Minibinder edits against a Bombilactobacillus DUF1831 domain-containing protein

The starting design was an 85-residue minibinder that laid its first two helices against a DUF1831 domain-containing protein from Bombilactobacillus. No binder described here was made or tested; all structures and binding effects were computed.

Target sequence: MSIFACIDGDSHQYQVHPQLKVYALQDVGFTKSKQGNFTWEYPLSGASPYVATYNLKVKIKSDLKSLSLSVTDQSGLHKVNLFKLADNQELLSQYQYVMDDLVQRAILQRVES

Starting binder sequence: SDEEEEERERRRRIRLRREIQRMIRQAIRYLQIAFRRRGERNEEQIEEAERTFRQAQRMFLRGEDLEEIRRILRRALRLLIALLQ

In silico complex, binder last:
Amino acid sequence: MSIFACIDGDSHQYQVHPQLKVYALQDVGFTKSKQGNFTWEYPLSGASPYVATYNLKVKIKSDLKSLSLSVTDQSGLHKVNLFKLADNQELLSQYQYVMDDLVQRAILQRVES
Amino acid sequence: SDEEEEERERRRRIRLRREIQRMIRQAIRYLQIAFRRRGERNEEQIEEAERTFRQAQRMFLRGEDLEEIRRILRRALRLLIALLQ
């Protein structure tokens, strides 16, 4: 985990929004661990949801500064590069909608390049 | 007080949003099962369930009304449950 996070293949980096409110995390559906770390997982499905699904995982440490972003297969065991998948237009659209929503909610902030 | 009412509404919205996300995962699992069982007799019903689910999924991603999203997801799940019986 680090201050900046980027999934494999994405040109955009993200950081935790400097003015993040914990209630925004609750609004989205993040769960809190005993150690105070926040995790949210959202299923991404392609053109055919019955073929394969993937999990977008967003992790924010209790310091509200350390961020981890990843995409895995449905089992959660293997990282997947969405940008290299065949017929990935719907997957990438869903990913972008989710990230835009997290930015709009002041949970994440896009890092200037 | 106004603050208490706002907090109750916020908690209701959080619960509803969590319920919708659970329903999305459930519908995906049911669609996967239905697809494995597809044939000429149920193909049309599977396609209807998928269209209904995708409508709700896209509404959710676009931040549309949560109660309407839940209503559409309930319809999709009813279609899927009927397919799996």

The binder's first helix ran from the target's helical Gln26 to Val28, across the strand at Glu41 to Pro43, to the loop at Ser45 to Thr53. Its second helix met the same loop and strand, along with the target helix bearing Glu90, Gln94 and Tyr97. Each mutant was built on, and compared with, the best design so far, called the baseline.

The first mutant had methionine in place of Gln21 and tryptophan in place of Glu50. The glutamine had hydrogen bonded to the target's Trp40 and Val28 backbone, and the glutamate had rested on target Pro49. The mutant showed better predicted binding and became the baseline. Met21 packed against target Tyr42 and Pro43, while Trp50 spread over target Ala47, Ser48 and Pro49. Covering these rings and small side chains with nonpolar groups probably helped, though neither edit was tried alone.

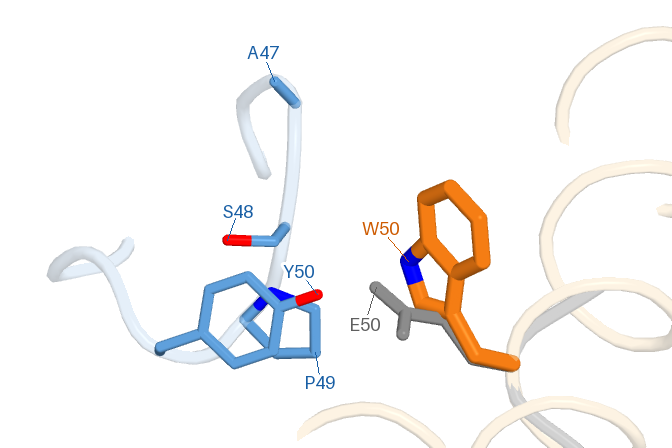
Tryptophan (orange, new) in place of Glu50 (gray, old), with target Ala47, Ser48, Pro49 and Tyr50 (blue). Throughout, dashed lines are the polar contacts of just the one model drawn; the description keeps to bonds found in a majority of the models.

Next came tyrosine in place of Phe53, which had only grazed target Ser45. In the prediction, this mutant underperformed the baseline and was dropped. Tyr53 packed on Ser45 and hydrogen bonded to it, but the binder's Gln57 lost its own bond to that serine. The added hydroxyl may simply have displaced an existing partner.

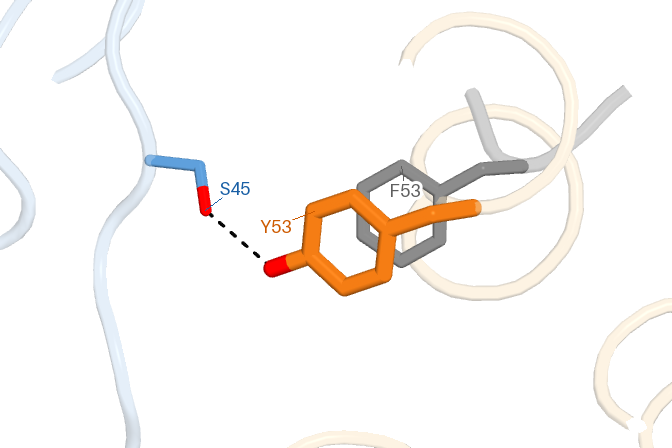
Tyrosine in place of Phe53, with target Ser45.

Another mutant combined tyrosine in place of Arg18 with leucine in place of Arg25. Arg18 had brushed target Gly29 and Phe30, whereas Arg25 had bonded to the backbone of target Glu41 and lain against Pro43. The edits rendered the binder far less potent in predicted binding and were discarded. No reliable bound arrangement emerged. A leucine side chain cannot donate a hydrogen bond to the strand, which was one plausible cause.

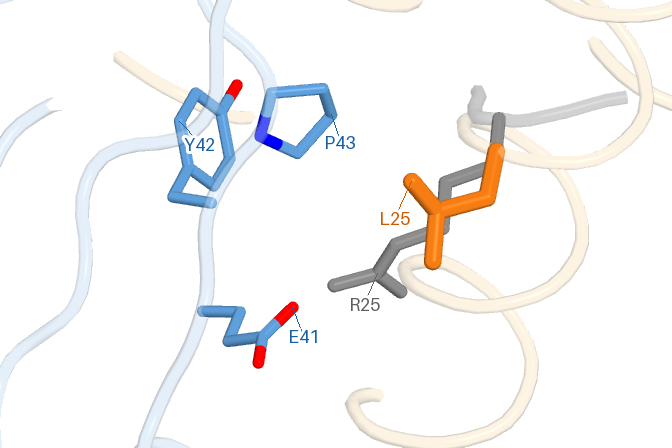
Leucine in place of Arg25, with target Glu41, Tyr42 and Pro43.

Methionine was then tried in place of Leu61, which had nestled against target Tyr42, Gln94 and Tyr97. This mutant was expected to bind much more weakly than the baseline and was not kept. Met61 held on to Gln94 and Tyr97, adding a backbone hydrogen bond to the latter, but lost Tyr42. Farther off, the binder's Arg10 and Arg17 lost bonds to target Gln26 and Val28. The site seemed to need leucine's compact, branched shape, with greasiness alone insufficient.

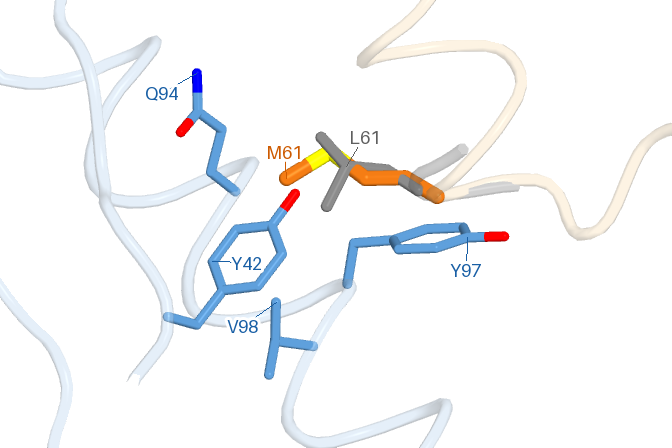
Methionine in place of Leu61, with target Tyr42, Gln94, Tyr97 and Val98.

The next edit was valine in place of Ile46, a residue with no consistent target contact. The modelled interface bound essentially no differently, so the baseline stood. Valine also stayed clear of the target, which likely explained the indifference.

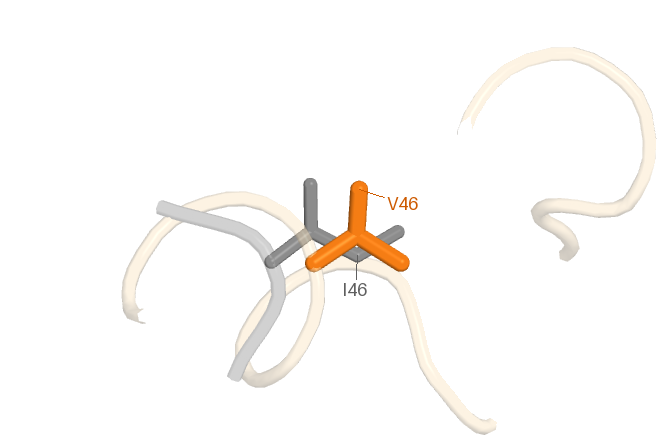
Valine in place of Ile46, with no target residue near enough to draw.

Glutamate in place of Arg10 was paired with leucine in place of Arg25. Arg10 had formed a hydrogen bond with target Gln26 and a salt bridge with Asp27, while Arg25 had held target Glu41 and Pro43. The mutant showed much poorer predicted binding and was set aside. The complex could not be modelled with confidence. Glutamate would be expected to repel Asp27, but the loss of Arg25 could equally have been responsible.

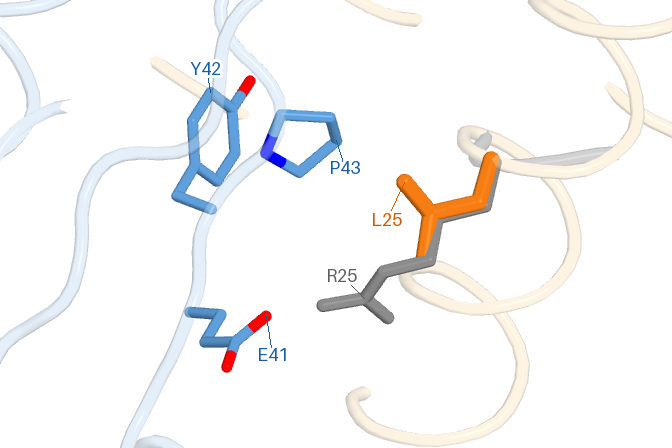
Leucine in place of Arg25, overlaid on the baseline's pose, with target Glu41, Tyr42 and Pro43.

A broader mutant put leucine in place of Ile14, histidine in place of Arg25, threonine in place of Gln57 and tyrosine in place of Arg62. Ile14 had packed on target Gln26 and Asp27, Arg25 had held the target strand, Gln57 had bonded to target Ser45 and Gln94, and Arg62 had leaned on target Tyr97. Its computed binding fell far below the baseline's, and it was dropped. Again the binder found no dependable placement. Loss of Arg25 was common to all three such cases, making it a suspect, although it was never edited alone.

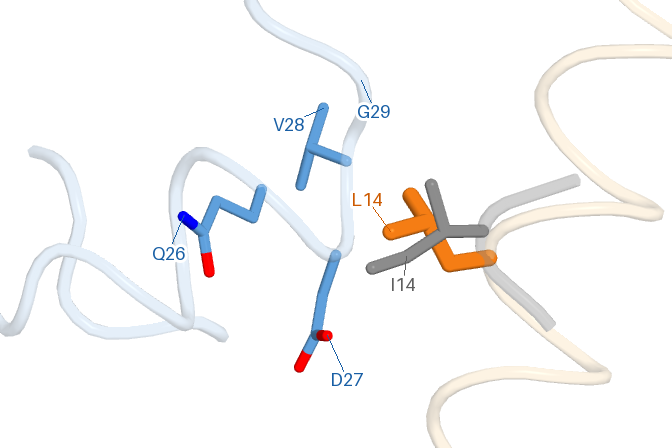
Leucine in place of Ile14, with target Gln26, Asp27, Val28 and Gly29.

Then came leucine in place of Arg54, which had bonded to the backbone of target Gly46 and formed a salt bridge with Glu90. The edit rendered the binder more potent in predicted binding and entered the baseline. Leu54 packed against target Ala47 and Glu90. The binder's Trp50, Gln57 and Glu43 also gained hydrogen bonds to the target's Ala47 backbone, Tyr42 and Tyr50, respectively. Exposed salt bridges often contribute little, and leucine may have let the helix settle more snugly against the loop.

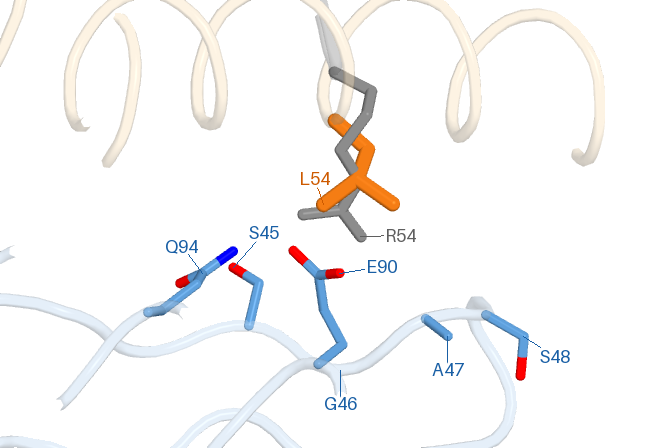
Leucine in place of Arg54, with target Gly46, Ala47, Glu90 and their neighbors.

The following mutant had lysine in place of Arg18, which by then just skimmed target Gln26. Its binding was expected to be on par with the baseline's, and it was not adopted. Lys18 made no lasting contact, so the edit apparently traded one peripheral positive charge for another.

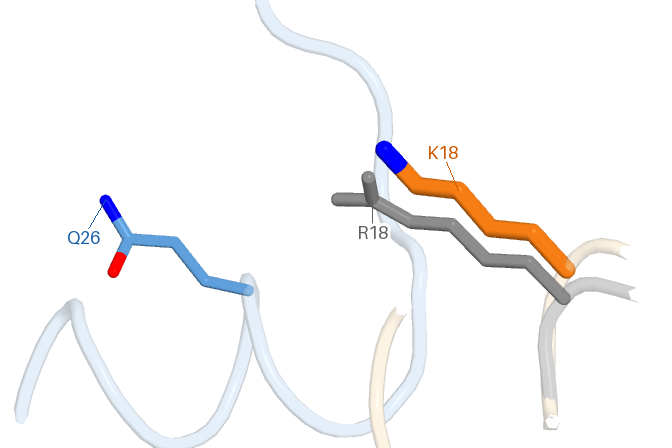
Lysine in place of Arg18, with target Gln26.

Leucine was next put in place of Glu3, which had no regular partner on the target. The predicted interface bound about as before, and Glu3 stayed. Leu3 made no stable contact either, presumably lying too far away to use its nonpolar surface.

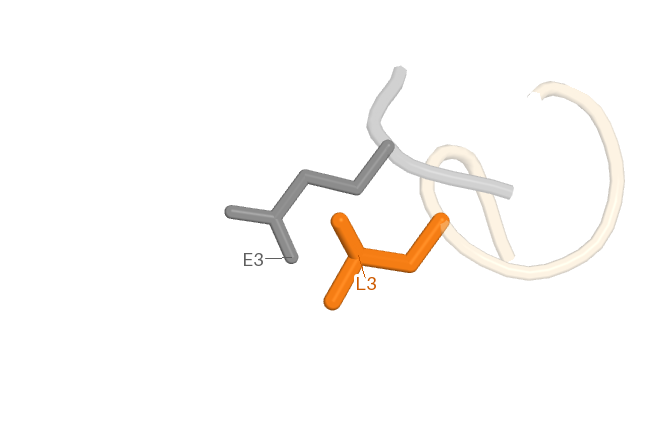
Leucine in place of Glu3, with no target residue within drawing range.

Tryptophan in place of Phe35 was combined with tyrosine in place of Phe53. Phe35 had packed on target Pro49 and Tyr50, and Phe53 had lightly touched target Ser45. The mutant showed roughly unchanged predicted binding, leaving the baseline as it was. Trp35 covered the same residues as phenylalanine, and Tyr53 again took Ser45 from the binder's Gln57. The larger ring may have offset that exchange, though the baseline had also changed since tyrosine was tried alone.

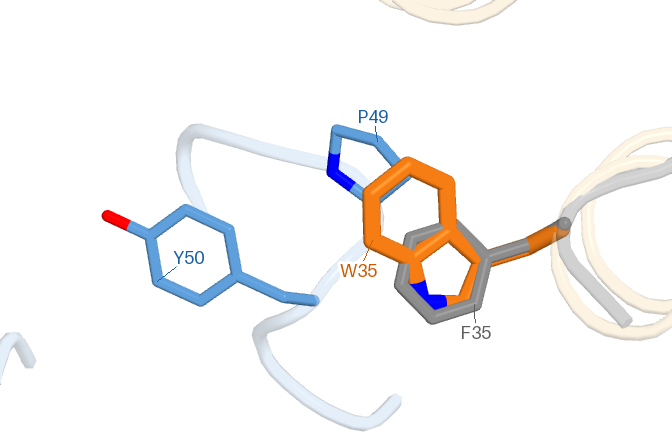
Tryptophan in place of Phe35, with target Pro49 and Tyr50.

Those two edits were then joined by glycine in place of Leu31 and leucine in place of Glu47, where neither old residue had kept up a target contact. In the prediction, this mutant outperformed the baseline, and all four edits were carried forward. Leu47 and Trp35 both packed on target Pro49, with Gly31 just grazing it. Tyr53 bonded to target Ser45, and the binder's Ile28 gained packing there. The comparison with the previous mutant pointed to Gly31, Leu47 or both, at least in this company. Glycine may have made room for the loop while leucine helped enclose its proline.

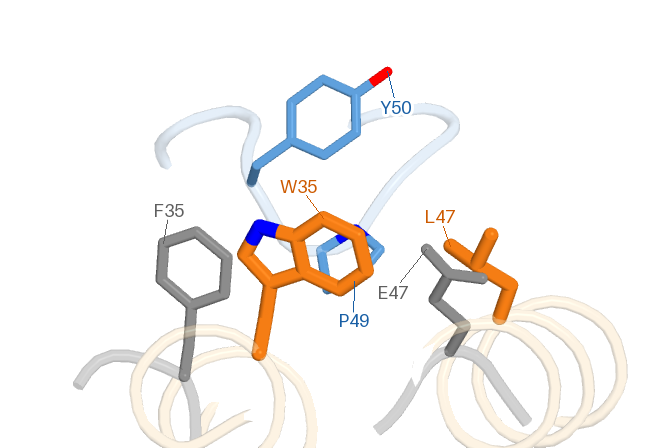
Tryptophan in place of Phe35 and leucine in place of Glu47, with target Pro49 and Tyr50.

Next was glutamine in place of Arg58, which had formed a salt bridge with target Glu90 and lain against Tyr97. The edit left the binder neither more nor less potent in predicted binding and was not taken up. Gln58 retained neither contact, suggesting that this salt bridge was dispensable too.

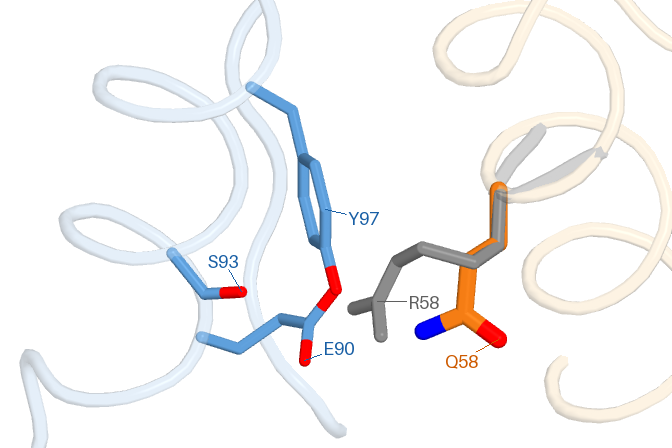
Glutamine in place of Arg58, with target Glu90, Ser93 and Tyr97.

Another mutant had tyrosine in place of Arg10, leucine in place of Arg17, methionine in place of Leu54 and asparagine in place of Arg58. On the target, Arg10 had engaged Gln26 and Asp27, Arg17 had bonded to the Asp27 backbone near the like-charged Arg105, Leu54 had packed on Ala47, and Arg58 had met Glu90 and Tyr97. Binding was expected to be far weaker than the baseline's, so the mutant was dropped. Tyr10 kept a bond to Gln26 and Leu17 packed on Asp27, while Met54 left Ala47 for Glu90, which Asn58 hardly reached. Stripping Asp27 of its polar partners was a possible cause, as was uncovering Ala47.

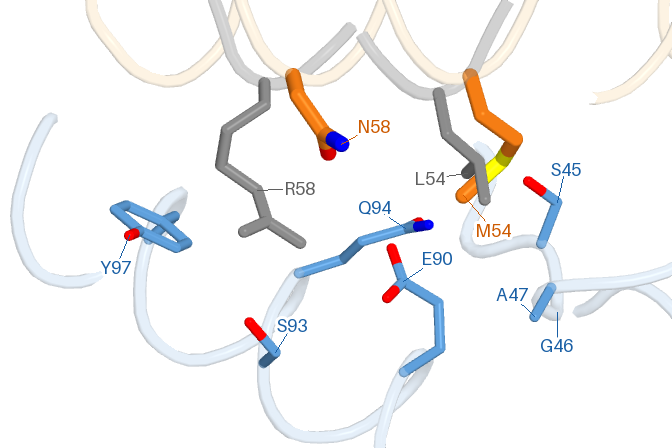
Methionine in place of Leu54 and asparagine in place of Arg58, with target Ala47, Glu90, Tyr97 and their neighbors.

Threonine in place of Gly39 came together with valine in place of Ile46. Gly39 had sat in a binder loop without steady target contact, and Ile46 had brushed target Pro49. The modelled interface bound much the same, and the baseline was retained. Each new residue behaved like the old, consistent with both positions being peripheral.

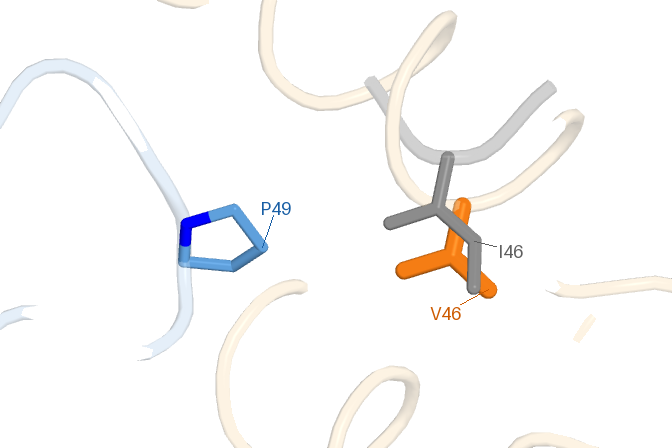
Valine in place of Ile46, with target Pro49.

The next mutant put tyrosine in place of Ile24, glutamine in place of Ile28, histidine in place of Gly31 and asparagine in place of Trp50. On the target, Ile24 had skimmed Tyr42 and Pro43, Ile28 had packed on Pro43, Ser45 and Thr53, and Gly31 had grazed Pro49. Trp50 had covered target Ser45, Ser48 and Pro49 and bonded to the Gly46 backbone. The mutant showed much poorer predicted binding and was discarded. Tyr24 and Gln28 bonded to Ser45, which the binder's Tyr53 released, and His31 packed on Pro49, but Asn50 scarcely reached the loop. The new polar contacts probably could not replace tryptophan's broad cover, although no edit was isolated.

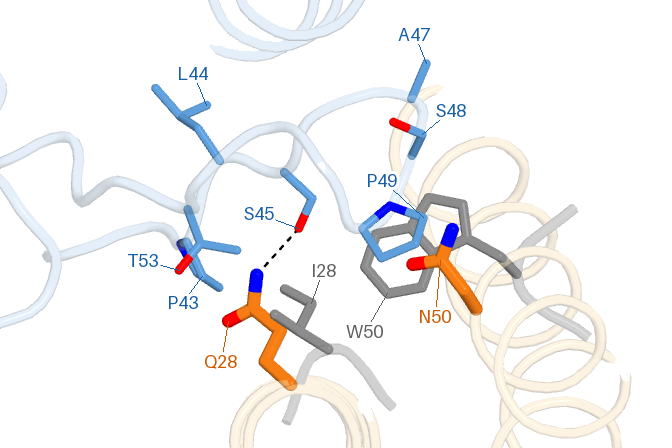
Asparagine in place of Trp50 and glutamine in place of Ile28, with target Pro43, Ser45, Pro49, Thr53 and their neighbors.

A further mutant had asparagine in place of Arg10, valine in place of Arg17, threonine in place of Tyr53 and tyrosine in place of Leu61. Both arginines had held target Asp27, Tyr53 had bonded to target Ser45, and Leu61 had packed on target Tyr42, Gln94, Tyr97 and Val98. Its predicted binding fell well short of the baseline's, and it was not kept. The shorter residues at 10, 17 and 53 made faint contact or none, although the binder's Arg13 picked up Asp27. Tyr61 kept leucine's partners, but the binder's Gln57 lost packing on Tyr42 and its bond to Gln94. Either the lost reach or crowding by the tyrosine could have contributed.

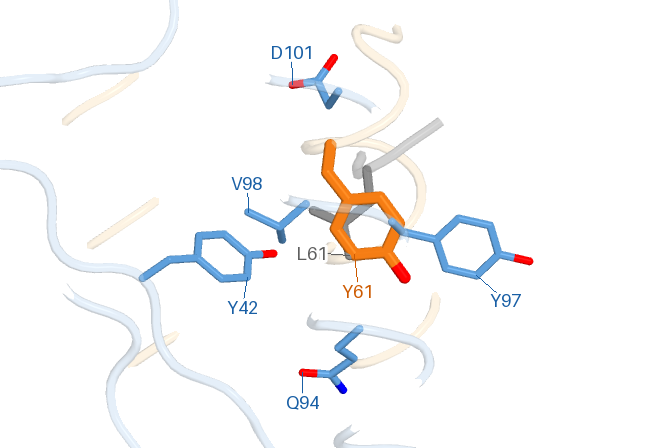
Tyrosine in place of Leu61, with target Tyr42, Gln94, Tyr97, Val98 and Asp101.

Lysine in place of Met21 was combined with valine in place of Ile24, methionine in place of Ile28 and threonine in place of Leu54. Met21 had packed on target Tyr42 and Pro43, which Ile24 skimmed, while Ile28 had covered target Pro43, Ser45 and Thr53, and Leu54 target Ala47. The edits rendered the binder less potent in predicted binding and were dropped. Val24 and Met28 preserved the old contacts, but Thr54 lost Ala47. Lys21 gave up Pro43 and bonded to the target's Glu41 backbone, which the binder's Arg25 let go. Reduced nonpolar packing and competition for the strand were both plausible causes.

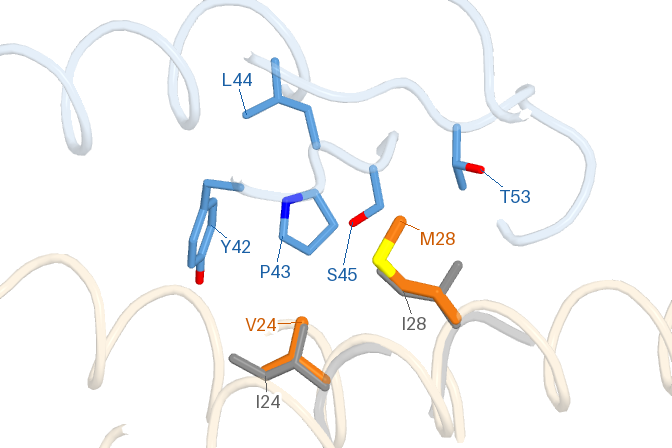
Methionine in place of Ile28 and valine in place of Ile24, with target Tyr42, Pro43, Leu44, Ser45 and Thr53.

The best design overall therefore carried Met21, Gly31, Trp35, Leu47, Trp50, Tyr53 and Leu54. It was predicted to bind far better than the starting design, with a confidently modelled interface.

Final binder sequence: SDEEEEERERRRRIRLRREIMRMIRQAIRYGQIAWRRRGERNEEQILEAWRTYLQAQRMFLRGEDLEEIRRILRRALRLLIALLQ

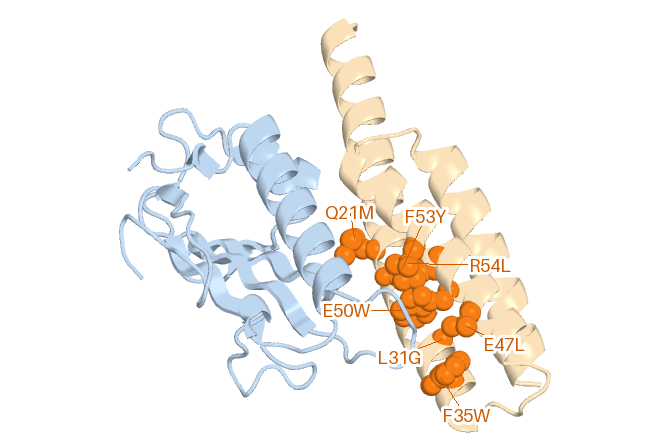
The final complex, with the target in pale blue, the binder in pale orange and side chains that differ from the start as orange spheres.

Overall, the predictions favored nonpolar cover for the target's strand and loop. Binder Met21 and Ile28 lay over target Pro43, Trp35, Leu47 and Trp50 surrounded target Pro49 with tiny Gly31 nearby, and Leu54 rested on target Ala47. Binder position 61 called for leucine against target Tyr42, Gln94, Tyr97 and Val98, flanked by Gln57 and Phe60. The clearest single-edit evidence supported the leucines at 54 and 61. On evidence from combined edits only, the predictions also favored keeping binder Arg25 at the target's Glu41 backbone and Arg10 and Arg17 at target Asp27. Binder positions 3, 18, 39, 46 and 58 tolerated the modest sampling they received, apart from edits at 18 and 58 within poorly faring combinations, and the value of Tyr53 appeared to depend on context. The changes to avoid were replacing Leu61, removing those anchoring arginines, trading nonpolar cover for small polar side chains, and adding hydrogen bonds that merely displaced existing ones.